# Substitutions in a minibinder against a Fusobacterium TIGR02646 family protein

The target was a TIGR02646 family protein from Fusobacterium.

Target sequence: MFKINKKEEPGFFKKFKTKKGLYNWRVYDYKIKRELKNYMLEYEQNYYCPYCELKINVEESQVEHIKPKEKFPELMHEYSNYLTGCKSPKTCGQFKANQWSEKFIDPTVEDPEEYFTYDIKTGKIIPKEKERLKVEKADYTIKVLNLNDKRLCEIRKTFIEQNLKNMECLDYIDKFPSLKEYLKENFN

Starting binder sequence: MDLKKANKVYNAMRDAMLKALKGKAKKKVVDFFHITDFKQVVKYLKEKKAKTMKDIKAVMLEFFANGMKKSQGLNLLKELKKAGLSKKKIKKLD

Structure prediction before any mutation:
């Protein structure tokens, strides 16, 4: 997971919200959702899912409500509660669905680097710190997003194995920005 | 080899395939690029001793076609032909 530095709410969205009848997310048309995703991907996320760190595009992505709209209807229209995520049914926003706890590490509020590290042998994401509350937050977030899904771990493990001995291509690879920085810092 | 030029071709081919393909075929190409990265392509290019940019493009397309068949069960060239993106057009990307 990587930190998102949220930009100010874009003017096109402020203008859209002057319309009447915005009582649920289903009335948001394809155009406004596409504009939101384009903005977030281009200016806030560099076309990565913030949770799994795989490359995504406008078509193969969704607007993720960080605090779920079913439990936080008052935040349904709040730009600060949005990110653009992948559509994987087994991980990330789709797997989280409407689950919530204050233990969730919100990447727009906190820096995930303070909570997570990697096991290079397994490709697992694991708690970085030993402090009980930090471990509990990291464990909850990994579980609710299913970030140690078997397929996702194999993709991370393959990435590590391919690049650990010779990092000449590492800056050309468009996946796992946090794991990439971890490898650079620890294996040079 | 010129890693910058090779990477530019890699990205151009990937983006052209994803733009042209739809539905199940597009999803399979996305999944292939999740398990494959530029490092693996560079390793294959070196093994095949691809030196000219013409050879790099041909060998790179071979890598994608073979890899997608093996890992995704996708006949890449058949699907691209259906989508109107010819083998010749792909090999001209840079």
């Amino acid at each position: 997971m990587f930190k998102i530095n949220k930009k100010e709410e874009p003017g096109f969205f402020k203008k859209f919200k002057t319309k009447k009848g915005l009582y649920n997310w289903r009335v948001y048309d394809y155009k406004i959702k596409r504009e939101l995703k384009n903005y977030m991907l281009e200016y806030e996320q560099n076309y990565y899912c913030p949770y799994c760190e795989l490359k995504i595009n406008v078509e193969e992505s969704q607007v993720e409500h960080i605090k779920p709209k079913e439990k936080f209807p008052e935040l349904m229209h709040e730009y600060s509660n949005y990110l653009t995520g992948c559509k994987s049914p087994k991980t990330c926003g789709q797997f989280k669905a409407n689950q919530w706890s204050e233990k969730f590490i919100d990447p727009t509020v906190e820096d995930p680097e303070e909570y997570f590290t990697y096991d290079i042998k397994t490709g697992k994401i694991i708690p970085k710190e030993k402090e009980r509350l930090k471990v509990e937050k990291a464990d909850y977030t990994i579980k609710v997003l299913n970030l140690n899904d078997k397929r996702l771990c194999e993709i991370r493990k393959t990435f590590i194995e391919q690049n650990l001995k010779n990092m000449e291509c590492l800056d050309y690879i468009d996946k796992f920005p946090s794991l990439k920085e971890y490898l650079k810092e620890n294996f040079n | 080899m010129d890693l910058k030029k090779a990477n530019k071709v890699y990205n151009a081919m990937r983006d052209a395939m994803l733009k042209a393909l739809k539905g199940k075929a597009k999803k399979k190409v996305v999944d292939f690029f999740h398990i494959t990265d530029f490092k693996q392509v560079v390793k294959y290019l070196k093994e095949k001793k691809a030196k000219t940019m013409k050879d790099i493009k041909a060998v790179m397309l071979e890598f994608f076609a073979n890899g997608m068949k093996k890992s995704q069960g996708l006949n890449l060239l058949k699907e691209l032909k259906k989508a109107g993106l010819s083998k010749k057009k792909i090999k001209k990307l840079d």

All structures and changes in binding described here were predicted, not measured.

## 1. Leu3Gly and Asp31Thr

The first design replaced the binder's Leu3, which rested against target Glu168 and Tyr172 from helix 1, and Asp31, which formed a salt bridge with target Arg151 from helix 2. Predicted target engagement fell far below that of the starting binder, which remained the incumbent, or best design so far.

No reliable bound structure emerged. Glycine removes a hydrophobic side chain and threonine removes a charge, so either could have been responsible.

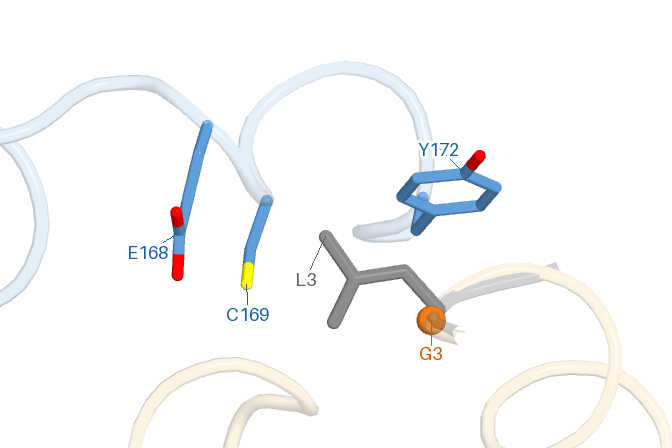
Leu3Gly overlaid on the incumbent's pose, with the old side chain in gray, the new residue in orange, and target Glu168, Cys169 and Tyr172 in blue. Dashes in these pictures mark polar contacts in a single prediction; the text counts only contacts that most of the models share.

## 2. Gln40Ala and Val42Arg

Both substitutions fell in binder helix 3, where Gln40 touched target Gln162 and Val42 touched target Cys169. Modelled binding moved sharply downward from the incumbent.

The binder's placement became uncertain. A long, charged arginine may have fitted poorly where a compact valine had been, though its effect could not be separated from that of shortening Gln40.

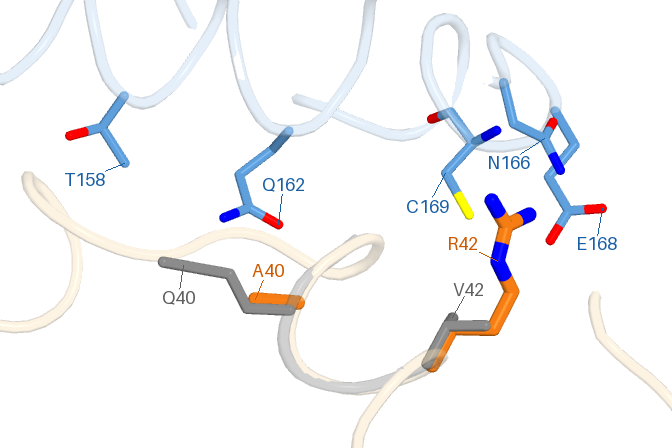
Gln40Ala and Val42Arg overlaid on the incumbent's pose, near target Gln162, Glu168 and Cys169.

## 3. Lys4Leu and Phe33Asp

Binder Lys4, in helix 1, only grazed target Tyr172, while Phe33, in helix 2, hydrogen-bonded through its backbone to target Lys175. There was reason to expect much weaker binding from this pair of substitutions.

The prediction did not settle on a complex. Aspartate is a poor helix former and might have disturbed the backbone facing target Lys175, but Lys4Leu could also have contributed.

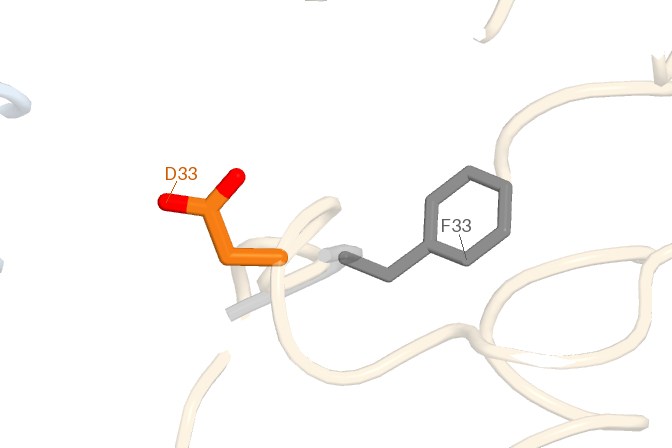
Phe33Asp overlaid on the incumbent's pose, with no target residue close enough to draw.

## 4. Asn7Ile

Asn7, in binder helix 1, lay against target Tyr172. My read on Asn7Ile was a large predicted loss in affinity.

There was no trustworthy pose to inspect. Isoleucine is nonpolar and branches close to the backbone, so its shape or chemistry may have suited the space beside the tyrosine less well.

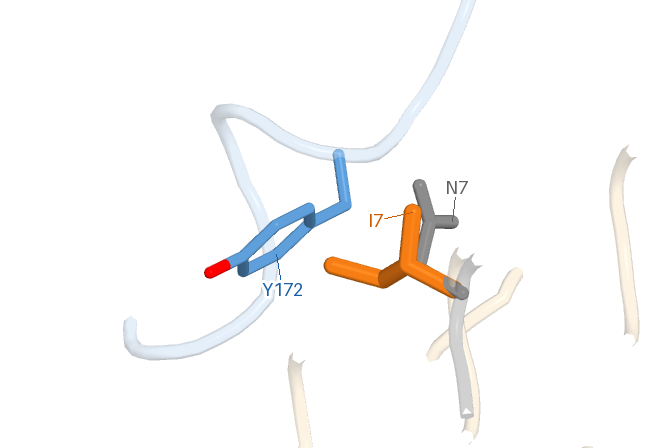
Asn7Ile overlaid on the incumbent's pose, beside target Tyr172.

## 5. Phe38Asp

The ring of Phe38, in binder helix 3, nestled against target Cys169 and Tyr172. For the Phe38Asp variant, the computed result was a heavy loss of binding relative to the incumbent.

The variant could not be placed with confidence. Aspartate probably gave up the ring's packing and brought a charge to a surface better suited to a hydrophobic partner.

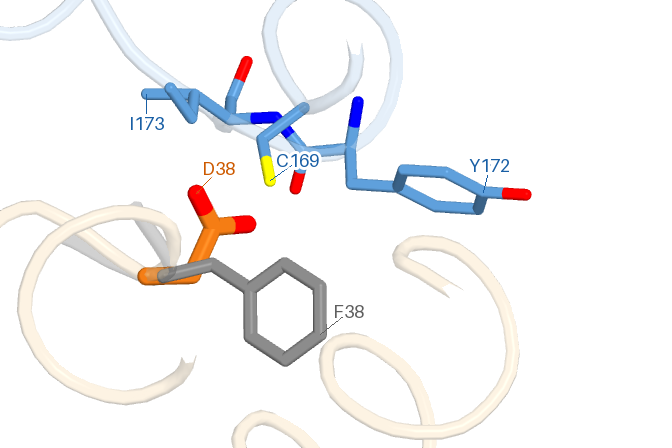
Phe38Asp overlaid on the incumbent's pose, with target Cys169, Tyr172 and Ile173.

## 6. Leu3Met and Asp37Ser

Binder Leu3 touched target Glu168 and Tyr172, and Asp37, in the loop between binder helices 2 and 3, touched target Ile173. Relative to the incumbent, these substitutions were predicted to make a far poorer binder.

No dependable binding mode appeared. Methionine is hydrophobic but more flexible than leucine, and serine lacks aspartate's reach and charge. Which difference mattered remained unresolved.

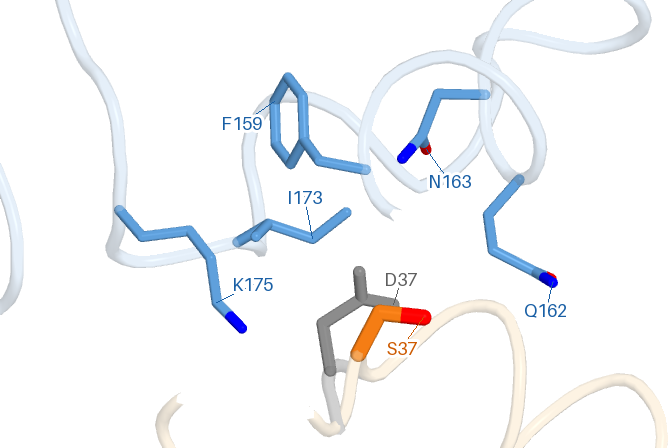
Asp37Ser overlaid on the incumbent's pose, near target Asn163, Ile173 and Lys175.

## 7. Phe33Trp

This design enlarged the ring of binder Phe33, whose backbone bonded to target Lys175. The predicted effect on target engagement was a steep reduction.

The bound arrangement was too uncertain to explain the loss. Since the original contact used the backbone, one possibility is that phenylalanine supported the binder's local shape in a way the bulkier tryptophan could not.

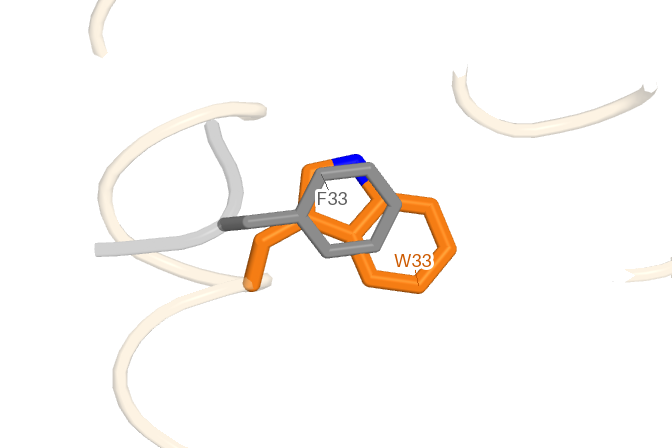
Phe33Trp in close-up, with no target residue near enough to show.

## 8. Lys26Arg and Asn75Asp

Lys26, in binder helix 2, only brushed target Glu59, and Asn75, in a binder loop, had no lasting contact with the target. After both substitutions, modelled binding moved upward, and this design became the incumbent.

Arg26 formed a salt bridge with target Glu60, while Asp75 still had no steady partner on the target. Binder Lys39 also gained packing and a hydrogen bond with target Asn166. Arginine's broad, charged tip pairs well with a carboxylate, making the bridge a plausible explanation, but neither substitution was tried alone.

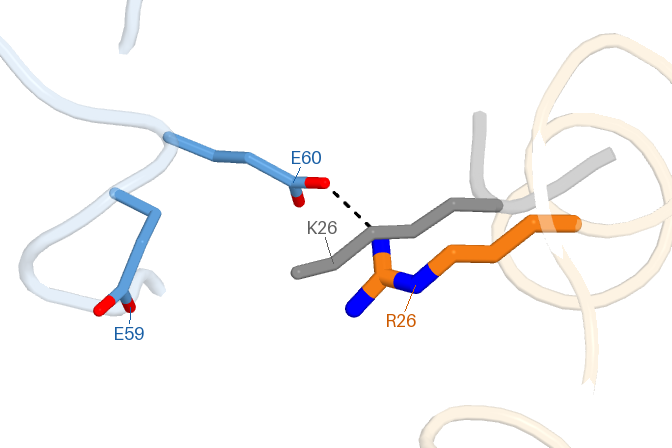
Lys26Arg with target Glu59 and Glu60.

## 9. Val41Ala

With Arg26 and Asp75 carried forward, this design shortened Val41, a residue in binder helix 3 with no persistent target contact. There was reason to expect much stronger binding, and the design took over as incumbent.

Ala41 made no steady contact either. Nearby, binder Lys39 gained a hydrogen bond to the backbone of target Gln162, while losing one to the side chain of target Asn166 and a salt bridge with target Glu168. That exchange did not clearly explain so large a gain. Alanine favors helices more than valine does, so it may have steadied helix 3 or let it settle differently.

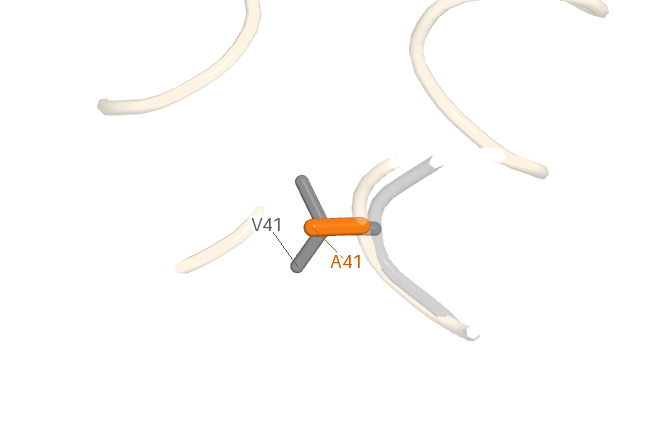
Val41Ala in close-up, with no target residue within drawing distance.

## 10. Lys39Met and Lys43Leu

The incumbent now carried Arg26, Ala41 and Asp75. In its helix 3, Lys39 lay against target Gln162, Asn163, Asn166 and Cys169 and hydrogen-bonded to the backbones of Gln162 and Asn166. Binder Lys43 also bonded to target Gln162. My read on replacing both lysines was a predicted loss in affinity.

Met39 kept only its packing against target Asn166 and Cys169, and Leu43 had no regular contact. Neither new side chain can donate a hydrogen bond, which probably explained their combined cost.

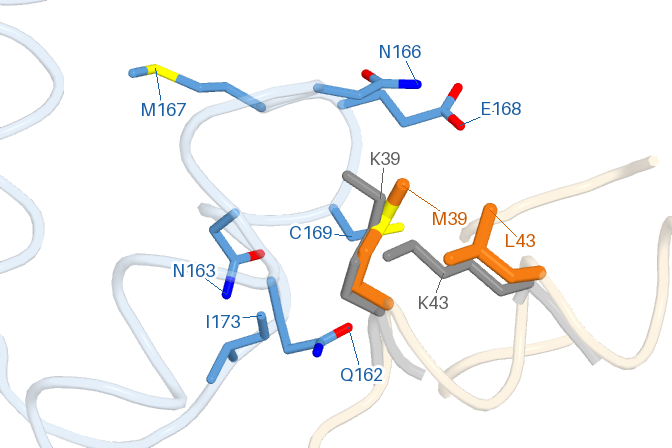
Lys39Met and Lys43Leu near target Gln162, Asn163, Asn166 and Cys169.

## 11. Gln40Glu

Binder Gln40, which leaned on target Gln162, was exchanged for a negatively charged residue of nearly the same shape. The computed result for binding was a large loss relative to the incumbent.

Glu40 still touched target Gln162. Binder Lys39 lost its packing against that residue, and the backbone of binder Ile35 gained a hydrogen bond to it. The added charge may have drawn nearby binder lysines out of position or been costly to shield from water.

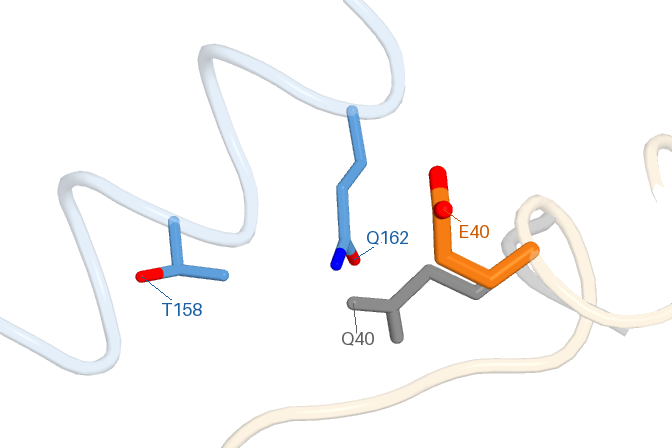
Gln40Glu with target Thr158 and Gln162.

## 12. Phe38Trp and Gln40Tyr

Larger aromatic residues replaced binder Phe38, which met target Cys169 and Tyr172, and binder Gln40, which met target Gln162. Together they made a much poorer predicted binder than the incumbent.

No convincing complex emerged. Crowding along helix 3 was a reasonable suspect, although it could not be pinned on either ring.

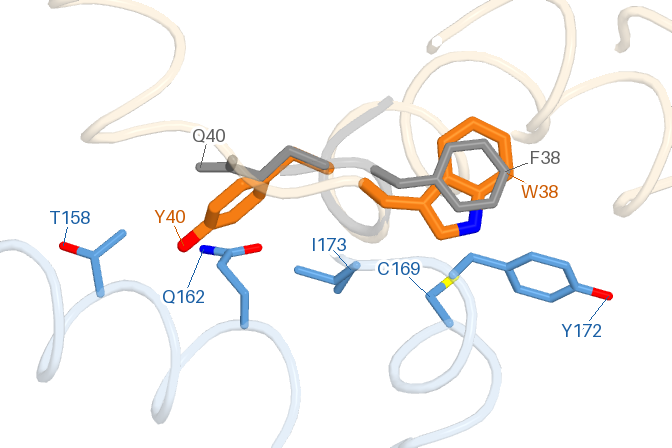
Phe38Trp and Gln40Tyr overlaid on the incumbent's pose, near target Gln162, Cys169 and Tyr172.

## 13. Asp37Val and Phe38Ile

In the incumbent, Asp37 hydrogen-bonded to target Asn163 and touched target Ile173, while its neighbor Phe38 sat against target Cys169 and Tyr172. With branched hydrophobic residues at both positions, predicted target engagement was greatly reduced.

The binder's position was again unresolved. Valine cannot make aspartate's side-chain hydrogen bond, and isoleucine lacks a flat ring, so either or both may have spoiled the fit.

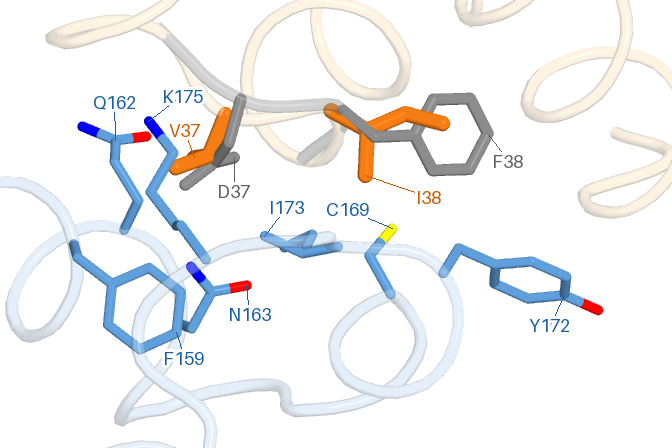
Asp37Val and Phe38Ile overlaid on the incumbent's pose, near target Asn163, Cys169, Tyr172 and Ile173.

## 14. Arg14Leu

Arg14 reached from binder helix 1 to form a salt bridge with target Asp174. After Arg14Leu, modelled binding dropped far below the incumbent's.

Leu14 had no sustained contact with the target. Binder Lys39 also traded its hydrogen bond to the backbone of target Gln162 for one to target Asn166. The simplest reading was that the shorter, neutral leucine could not replace an important charge pair.

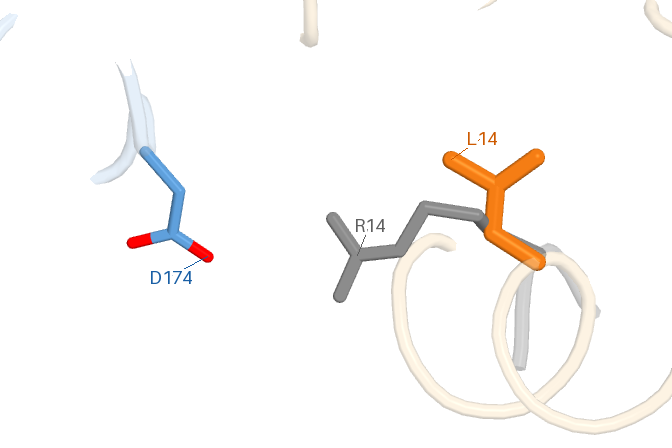
Arg14Leu with target Asp174.

## 15. Phe38Tyr

This substitution added a hydroxyl to the binder ring that lay against target Cys169 and Tyr172. There was reason to expect that it made binding far weaker.

Tyr38 kept those contacts, but hydrogen bonds disappeared between binder Asp37 and target Asn163, and between binder Lys39 and the backbone of target Gln162. Making room for the hydroxyl may have shifted the residues on either side.

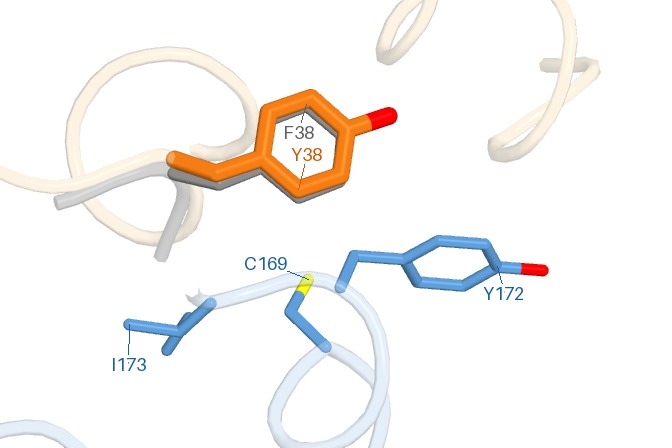
Phe38Tyr with target Cys169, Tyr172 and Ile173.

## 16. Lys46His

Lys46, farther along binder helix 3, formed a salt bridge with target Glu168. My read on Lys46His was an expected loss in affinity.

His46 did not engage the target consistently, and binder Lys39 lost its bond to the backbone of target Gln162 and its packing against target Asn166. Histidine is shorter than lysine and mostly uncharged at neutral pH, so it was probably a poor partner for the glutamate.

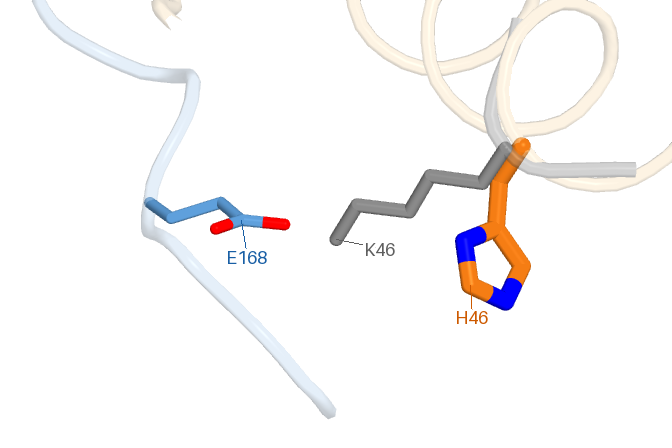
Lys46His with target Glu168.

## 17. Asp37Phe

An aromatic ring replaced binder Asp37, the loop residue that bonded to target Asn163 and touched target Ile173. Relative to the incumbent, Asp37Phe was predicted to make a far poorer binder.

Phe37 spread across target Ile155, Thr158, Phe159, Ile173 and Lys175, but the bond to Asn163 was gone. Binder His34 lost its backbone hydrogen bond to target Lys175 and gained a bond to the backbone of target Lys55. Contact with target Ile155 passed from binder His34 to Ile35, and binder Lys39 stopped touching target Asn163. The ring apparently gained its packing at the expense of a more valuable polar arrangement.

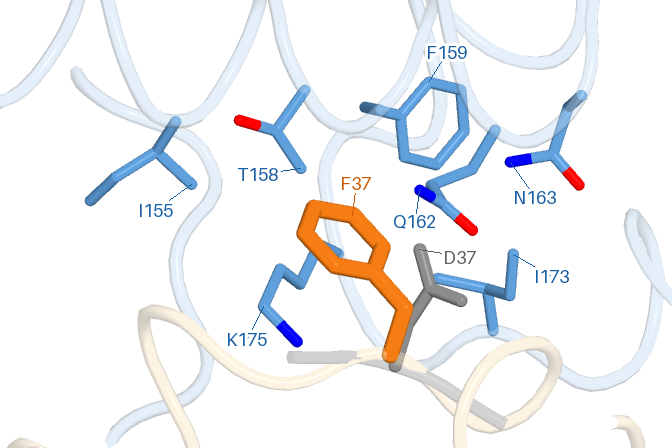
Asp37Phe near target Ile155, Thr158, Phe159, Asn163, Ile173 and Lys175.

## The best design and what this target wants

Design 9 was the best overall, carrying Lys26Arg, Val41Ala and Asn75Asp. Its predicted binding was far better than the starting binder's, and its interface was modelled with confidence.

Final binder sequence: MDLKKANKVYNAMRDAMLKALKGKARKKVVDFFHITDFKQAVKYLKEKKAKTMKDIKAVMLEFFANGMKKSQGLDLLKELKKAGLSKKKIKKLD

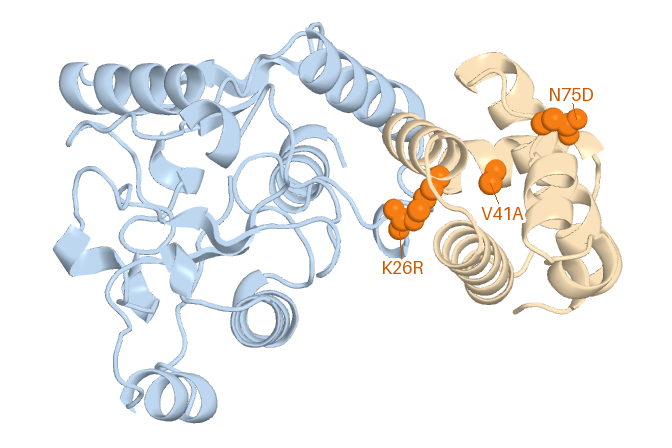
The whole final complex, with the target in pale blue, the binder in pale orange, and binder Arg26, Ala41 and Asp75 as orange spheres.

The predictions favored an interface centered on binder positions 37 to 40. Asp37 offered a small hydrogen-bond acceptor to target Asn163, and Phe38 laid a plain hydrophobic ring against target Cys169 and Tyr172. Lys39 supplied a long hydrogen-bond donor that reached the target backbone, while a neutral Gln40 sat beside target Gln162, which also bonded to binder Lys43. Just before this stretch, the backbones of binder Phe33, His34 and Thr36 held target Lys175.

Around that center, the favored design matched target acids with long, positive side chains: binder Arg14 with target Asp174, Lys46 with target Glu168, and Arg26 with target Glu60. Single substitutions supported the first two pairs, as well as Asn7 over isoleucine, Phe33 over tryptophan and Ala41 over valine in the binder. The case for binder Leu3, Arg26, Asp31, Lys39, Val42 and Lys43 was less direct, because they changed only in paired substitutions.

The predictions argued against exchanging the binder's polar contacts for hydrophobic ones, altering the ring at position 38, or placing a negative charge at position 40. They favored keeping the close fit of the central loop and helix, with complementary charges around it and a small, helix-friendly residue at position 41.